The target is the bacterial molybdenum cofactor biosynthesis protein MoaC.

Target sequence: MVDVSGKEPTRREAVAEALLRADERTLKALQEGALPKADPLPTARAAALLAVKATPGLIPHCHPIPLTDADVEFTLAADAIVVHCHVAATARTGVEMEALCGATIAALTLYDMLKALCPAAEIAHVRLLEKSGGKGGPWRREREDG

Starting binder sequence: GERLILRDKNGNERPVSSEEEARKVALELERETGEKWVLLYLDKKKAIRFLSDGAMKIGPDMPPEEANKILTR

Co-folded model of the target and the binder:
């Protein structure tokens, strides 16, 4: 763990992405609200928020950070659920690990709740999309869609 | 019946009667003006942004003003 006691607190933000691939019939049923059991999205959102807050207890080099905002957004595509986890704090260290933990646990929760319908579901990636507020300036992942 | 409305980031509103209508209207408005429009379920914390490739963004479980801000950023 790095000593940050000499650093000024700044507004820190990060956005992370997780991609859960699943079959098209499962995604169609989710989009139409036709799943036989509970909607998995509220549960995955709650799990992500808990994971964001638990990050310093899971990632050994992370400092505890009083977060000012956290939210989770889902994009339902034909064969995937895309998770975006946004985290903000006024802090001496960045919040990219909090965002990554939130996205990861949301995707893992979706996998758990959908696996009976789609055992081939997979978390294809977890990655940082954006961060800001550090000395190195803002960073954003280059778009892949053209 | 659920009470539904489309709203952009500036607070402009368009009433809609169904999710199907909302998808059609929101995509047309975005194509014509470039503005992002969000479907809000006024009686519950549900917000949706429709994408041109057929995907849909599901907003966070929060009041409509905050959800709209997230989905239109």
């Amino acid at each position: 763990m790095v000593d940050v006691s000499g650093k000024e607190p700044t507004r820190r933000e990060a956005v992370a992405e997780a991609l859960l691939r699943a079959d098209e019939r499962t995604l169609k049923a989710l989009q139409e609200g036709a799943l036989p059991k509970a909607d998995p999205l509220p549960t995955a959102r709650a799990a992500a928020l808990l994971a964001v807050k638990a990050t310093p207890g899971l990632i050994p080099h992370c400092h505890p950070i009083p977060l000012t905002d956290a939210d989770v957004e889902f994009t339902l595509a034909a064969d995937a659920i895309v998770v975006h986890c946004h985290v903000a704090a006024t802090a001496r260290t960045g919040v990219e690990m909090e965002a990554l933990c939130g996205a990861t646990i949301a995707a893992l929760t979706l996998y758990d709740m959908l696996k009976a319908l789609c055992p081939a579901a997979e978390i294809a990636h977890v990655r940082l999309l954006e961060k800001s507020g550090g000395k190195g300036g803002p960073w954003r992942r280059e778009r892949e869609d053209g | 019946g659920e009470r539904l409305i489309l709203r952009d980031k500036n607070g402009n509103e368009r009433p809609v009667s169904s999710e199907e209508e909302a998808r059609k209207v929101a995509l047309e408005l975005e194509r014509e003006t470039g503005e992002k429009w969000v479907l809000l379920y006024l009686d519950k914390k549900k917000a949706i942004r429709f994408l041109s490739d057929g995907a849909m963004k599901i907003g966070p479980d929060m009041p409509p003003e905050e959800a709209n801000k997230i989905l239109t950023r």

None of these binders has been made or assayed, and all structures and effects on binding are predictions.

## Variant 1: L71E

In the model, the L71E variant looks like a much worse binder than the template, the best design so far and here the starting sequence. L71, in the binder's second helix, only grazes target E73. Glutamate yields no reliable complex, perhaps because it brings like charges together.

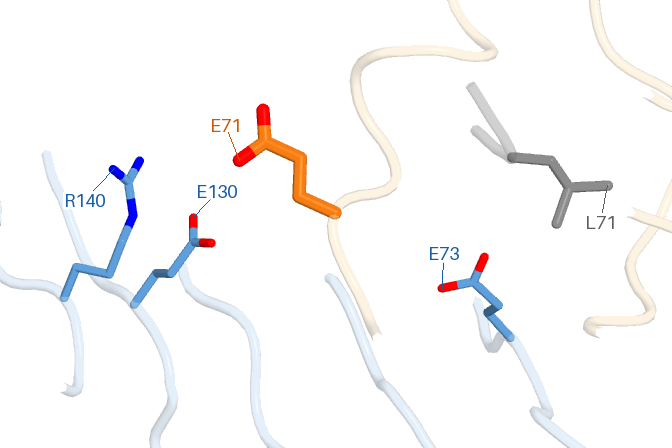
L71E overlaid on the template's pose near target E73, E130 and R140, with the old side chain gray, the new one orange and target residues blue. Here and below, any dashes link polar atoms that lie close in one sampled model; the text follows the consensus of the predictions, so the two can differ.

## Variant 2: A55I

On this prediction, A55I would weaken binding. A55, in the binder's fifth strand, rests against target A77, whereas the isoleucine variant cannot be placed with confidence. The site may lack room for a branched side chain.

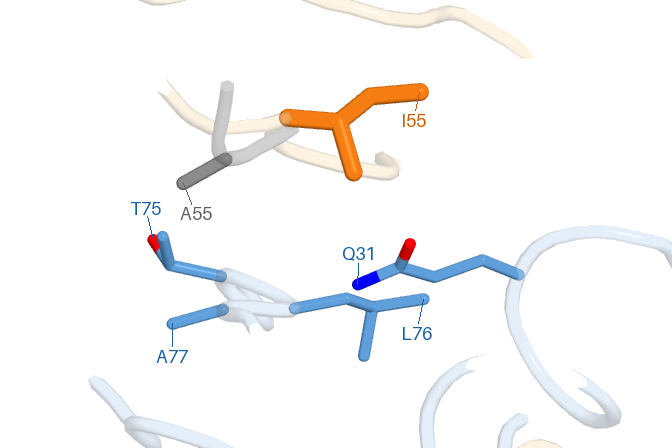
A55I overlaid on the template's pose beside target Q31, T75, L76 and A77.

## Variant 3: D61E and I70L

Versus the template, the variant carrying D61E and I70L is predicted to bind about equally well. Loop residue 61 now packs against target R45, which it formerly brushed, and helix residue 70 goes from skimming target D71 and E73 to packing on E73. Binder P60 gains contact with target D71, while binder K57 leaves target T75. These conservative mutations bring no net gain and are not kept.

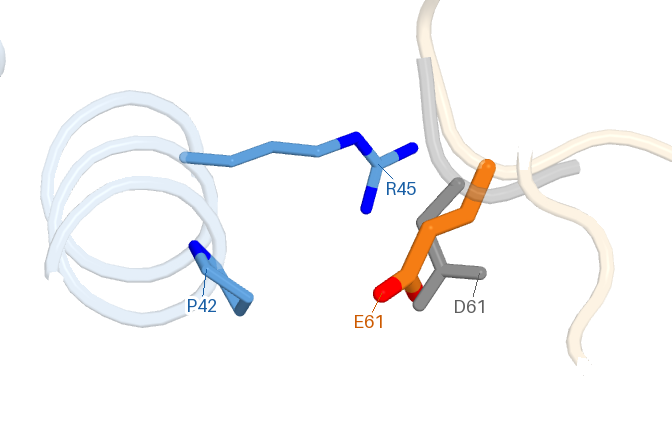
D61E beside target P42 and R45.

## Variant 4: I58V

In the model, I58V looks neither better nor worse than the template. Like isoleucine, valine in the fifth strand packs against target L41 and L76 and hydrogen-bonds, backbone to backbone, with target F74. This hydrophobic patch apparently accepts either β-branched residue, and I58 stays.

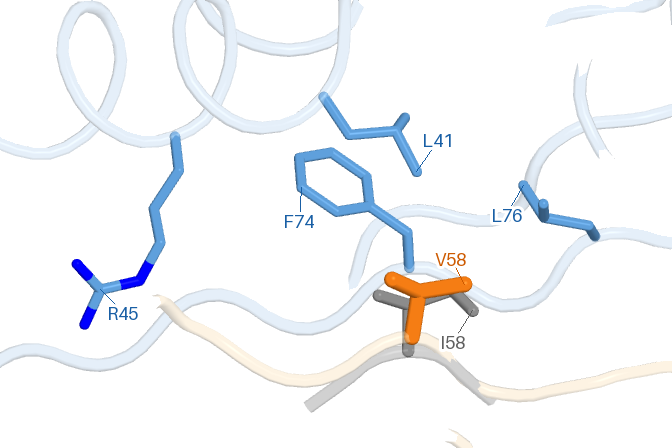
I58V among target L41, R45, F74 and L76.

## Variant 5: M62A

M62A is predicted to strengthen binding, and the variant becomes the template. Neither residue at this loop position makes lasting contact with the target, and binder M56 actually loses its packing against target L76. The contacts do not explain the gain.

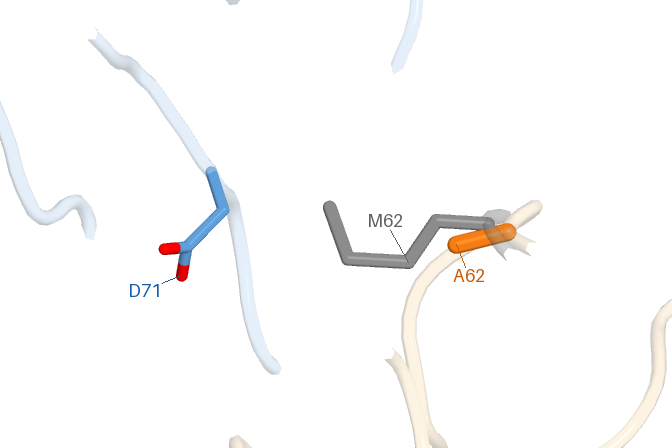
M62A with target D71.

## Variant 6: D61Y

Relative to the template, D61Y is expected to be the weaker binder. Aspartate lightly touches target R45, while tyrosine lies against target P42. Binder M56 regains target L76 and binder R73 reaches target H86, but the backbone hydrogen bond between binder G59 and target R45 disappears. An acidic residue may suit the neighborhood of this arginine better than an aromatic ring.

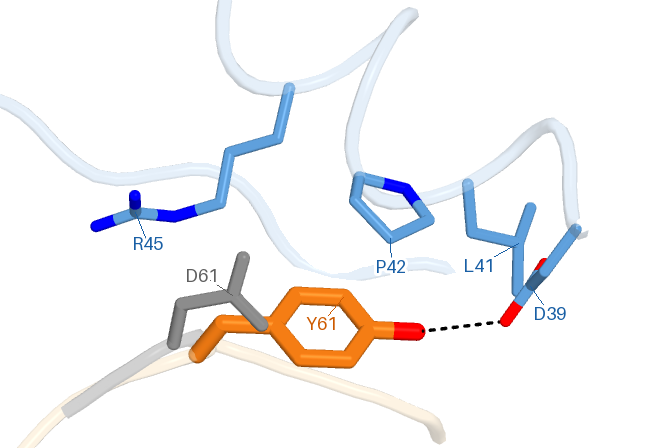
D61Y near target D39, L41, P42 and R45.

## Variant 7: I58F

The I58F variant looks like a far poorer binder in the prediction. I58 nestles against target L41, F74 and L76 and pairs with the F74 backbone, but phenylalanine gives no dependable binding mode. Since valine is tolerated, the ring is probably too bulky to let the strands meet.

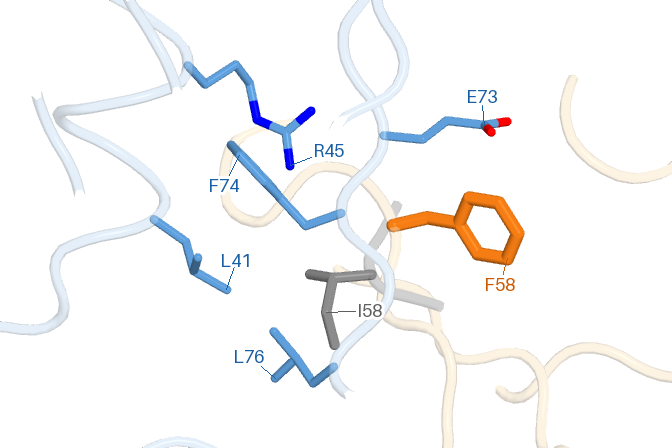
I58F overlaid on the template's pose among target L41, R45, E73, F74 and L76.

## Variant 8: K57T and G59V

On this prediction, K57T and G59V together would strengthen binding, and both enter the template. Binder K57 forms a salt bridge with target E73 and packs on target T75; threonine instead packs on E73 and hydrogen-bonds to T75. At position 59, glycine's backbone hydrogen bond to target R45 gives way to valine packing on E73. Binder M56 also recovers target L76, and binder P60 settles against target L41 and P42. Both new residues favor β-strands and may steady this one, though neither can be credited alone.

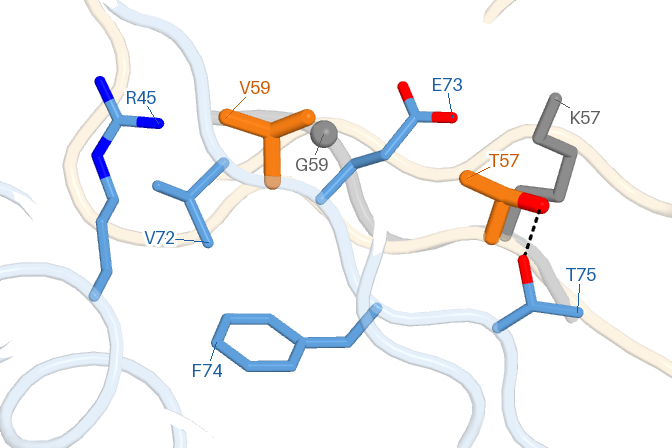
K57T and G59V facing target R45, V72, E73, F74 and T75.

## Variant 9: T57E

Against the template, T57E is predicted to be much the weaker binder. Threonine's contacts with target E73 and T75 give way to an uncertain complex. Lysine and threonine both sit beside E73, so repulsion between the glutamates is a likely cause.

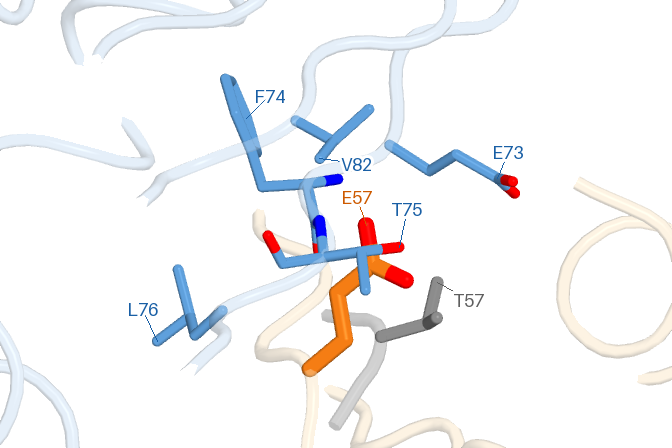
T57E overlaid on the template's pose near target E73, F74, T75 and L76.

## Variant 10: P60D

As modelled, P60D looks like a worse binder than the template. P60, in the fifth strand, packs against target L41, P42, R45 and F74. Aspartate keeps only the P42 contact, and the backbone hydrogen bond to R45 passes to binder D61. Lost nonpolar packing and a new negative charge close to target D39 probably both contribute.

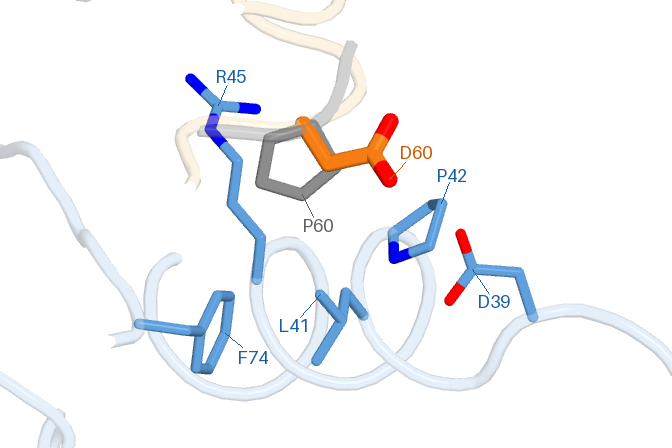
P60D among target D39, L41, P42, R45 and F74.

## Variant 11: D43K

D43K is predicted to make binding stronger and is carried forward. This binder loop position has no persistent target contact before or after. A more positive binder might complement the target's acidic strand from a distance, but the contacts offer no explanation.

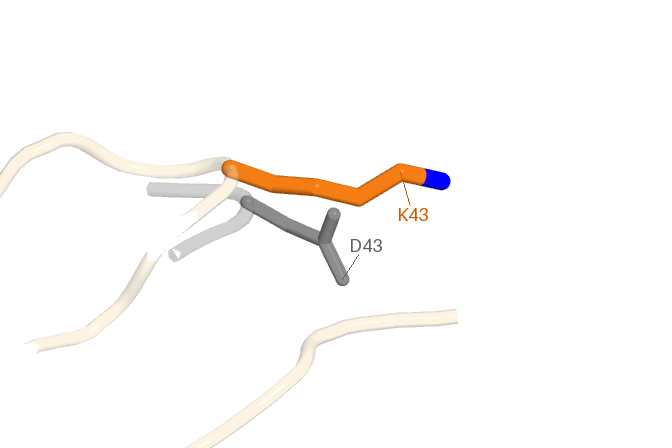
D43K, with no target residue near enough to be drawn.

## Variant 12: K69R

Versus the template, K69R is expected to be the stronger binder, and the mutation is retained. In the binder's second helix, K69 forms salt bridges with target D69 and D71 and packs against the latter. Arginine keeps only the bridge to D69. Its guanidinium group may pair more favorably with that carboxylate, although the contacts alone would not suggest a gain.

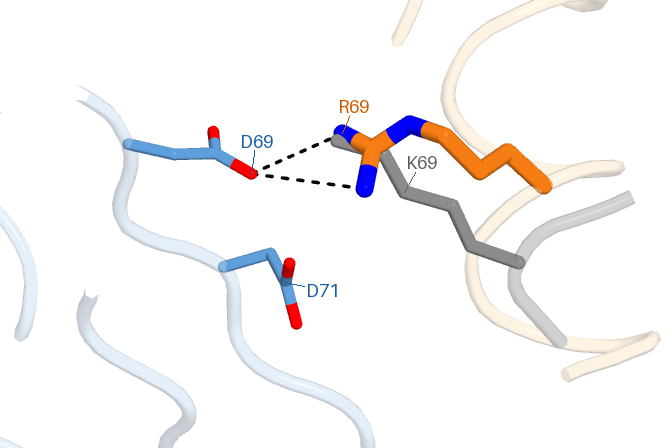
K69R opposite target D69 and D71.

## Variant 13: V59D

In the model, V59D looks considerably worse than the template. Valine packs on target E73, whereas aspartate leaves the binder without a credible placement. Unlike glycine or valine, it would put a negative charge beside E73, echoing T57E.

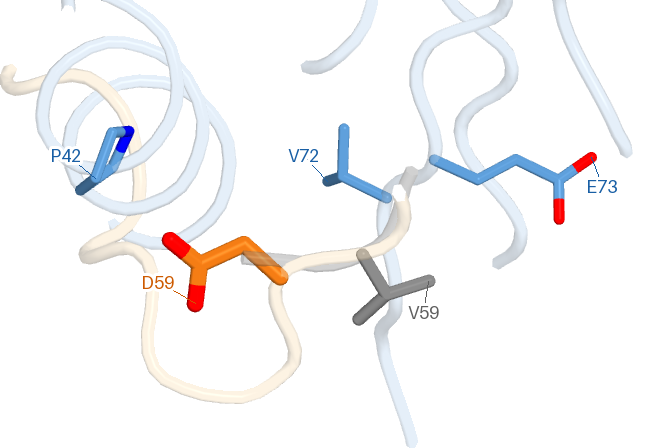
V59D overlaid on the template's pose near target P42, V72 and E73.

## Variant 14: A55P

On this prediction, A55P would weaken binding greatly. Alanine lies against target A77, but with proline no convincing complex emerges. Like isoleucine, proline may crowd the site, and its constrained backbone could also distort the strand beside binder M56, which pairs with target L76.

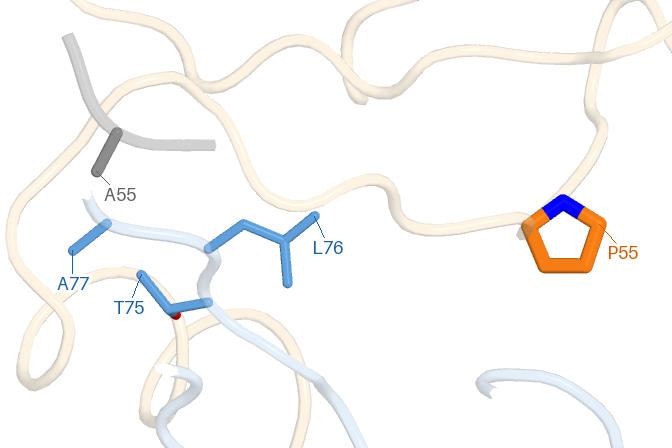
A55P overlaid on the template's pose beside target T75, L76 and A77.

## Variant 15: P60Q

Compared with the template, P60Q is predicted to be the weaker binder. Glutamine still packs on target L41 and P42, hydrogen-bonds to target D39 and takes over binder D61's backbone bond to target R45. However, proline's packing on R45 and target F74 is lost, and binder E66 trades its salt bridge with R45 for proximity to the like-charged target D69. With a neutral replacement also falling short, proline's shape and rigidity seem to matter.

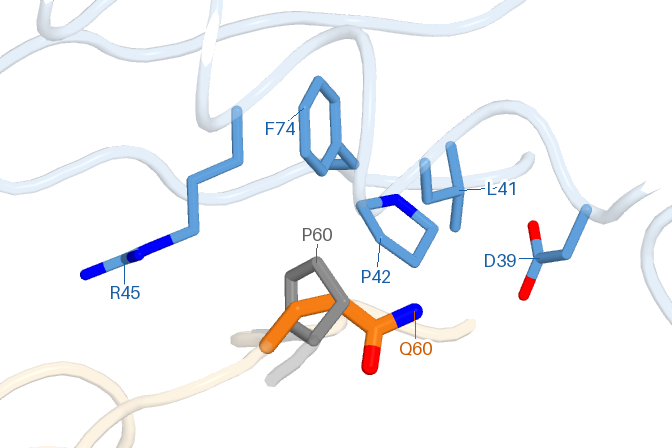
P60Q among target D39, L41, P42, R45 and F74.

## Variant 16: A62V

The modelled A62V variant looks about as good a binder as the template. Valine packs against target R45, which alanine scarcely reaches. In exchange, binder D61 and E66 lose their bonds to R45, and binder I70 leaves target E73. The effects appear to cancel, and alanine stays.

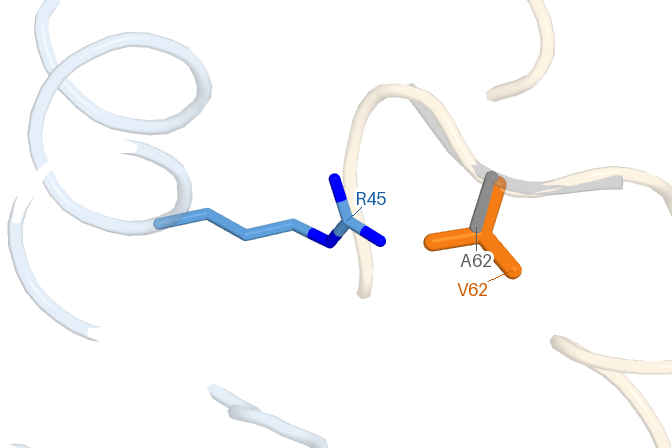
A62V beside target R45.

## Variant 17: M56F and P60M

Together, M56F and P60M are predicted to make binding much weaker. At position 56, phenylalanine preserves methionine's packing on target Q31 and L76 and its backbone bond with L76. M60 retains target L41, P42 and R45 and gains a backbone bond to R45, but loses target F74. Binder D61 switches from a backbone bond to a salt bridge with R45, binder E66 loses its own bridge, and binder I58 parts from L41. Loss of F74 packing recurs with every replacement of P60, but the two mutations' effects cannot be separated.

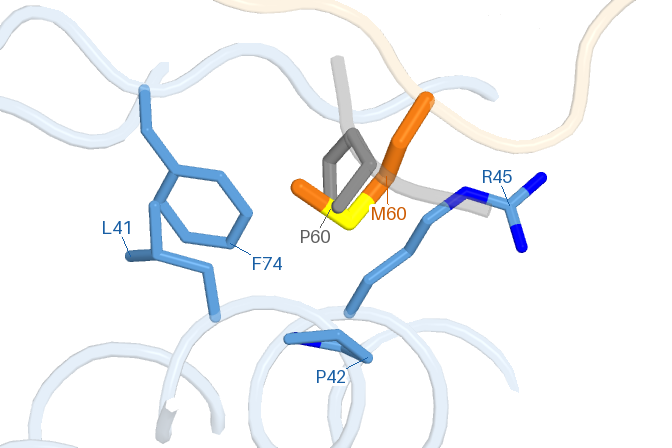
P60M among target L41, P42, R45 and F74.

## Variant 18: L51Q

Versus the template, L51Q is expected to bind more weakly. Either residue, in the binder's fourth strand, makes only glancing contact with target T75. Yet binder D61 loses its backbone bond to target R45, and binder I70 its packing on target D71. The effect may be indirect, with leucine supporting the binder's own fold.

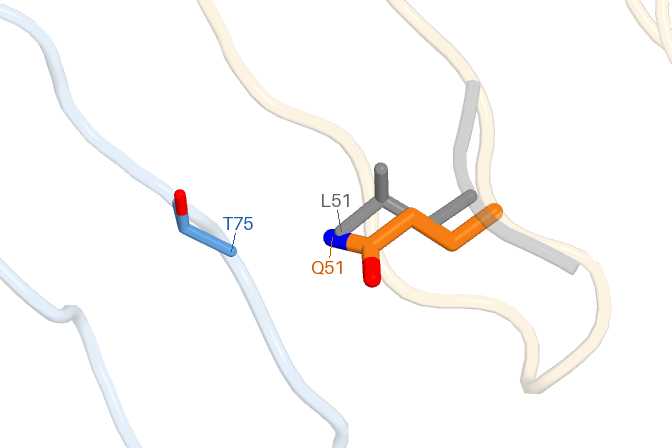
L51Q near target T75.

## What the target favors

The best design carries D43K, K57T, G59V, M62A and K69R. It is predicted to bind far better than the starting sequence, through a confidently modelled interface.

Final binder sequence: GERLILRDKNGNERPVSSEEEARKVALELERETGEKWVLLYLKKKKAIRFLSDGAMTIVPDAPPEEANRILTR

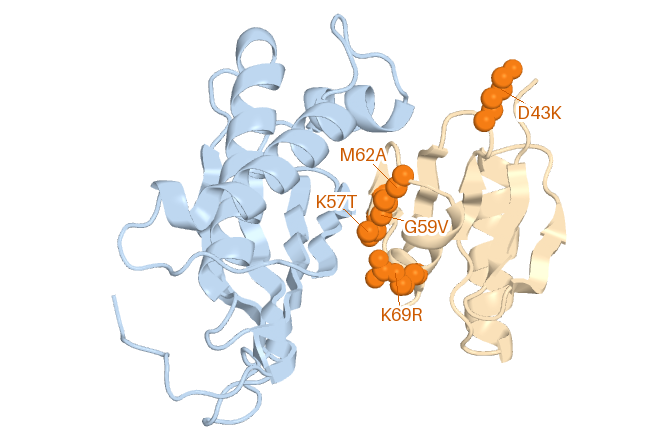
The final complex, with the target pale blue, the binder pale orange and the side chains that differ from the start as orange spheres.

The predictions favor a binder strand that pairs with the target's, through backbone hydrogen bonds from binder M56 to target L76 and from binder I58 to target F74. Along this strand they favor alanine at 55 against target A77, isoleucine or valine at 58 against target L41 and L76, and proline at 60 against target L41, P42, R45 and F74. Methionine at 56 covers target Q31 and L76, while threonine at 57 and valine at 59, favored as a pair, lie against target E73.

Around the strand, the favored design matches charges: binder E66 meets target R45, binder R69 meets target D69, and binder R73 meets target D71. Binder D61 and I70 add contacts with R45 and the acidic strand, respectively. With little or no direct contact, lysine is preferred at binder position 43, leucine at 51, and alanine or valine at 62.

The predictions disfavor acidic residues at binder positions 57, 59 and 71, all near target E73, and at 60, near target D39. They also weigh against isoleucine or proline at 55, an aromatic ring at 58 or 61, and giving up the proline at 60.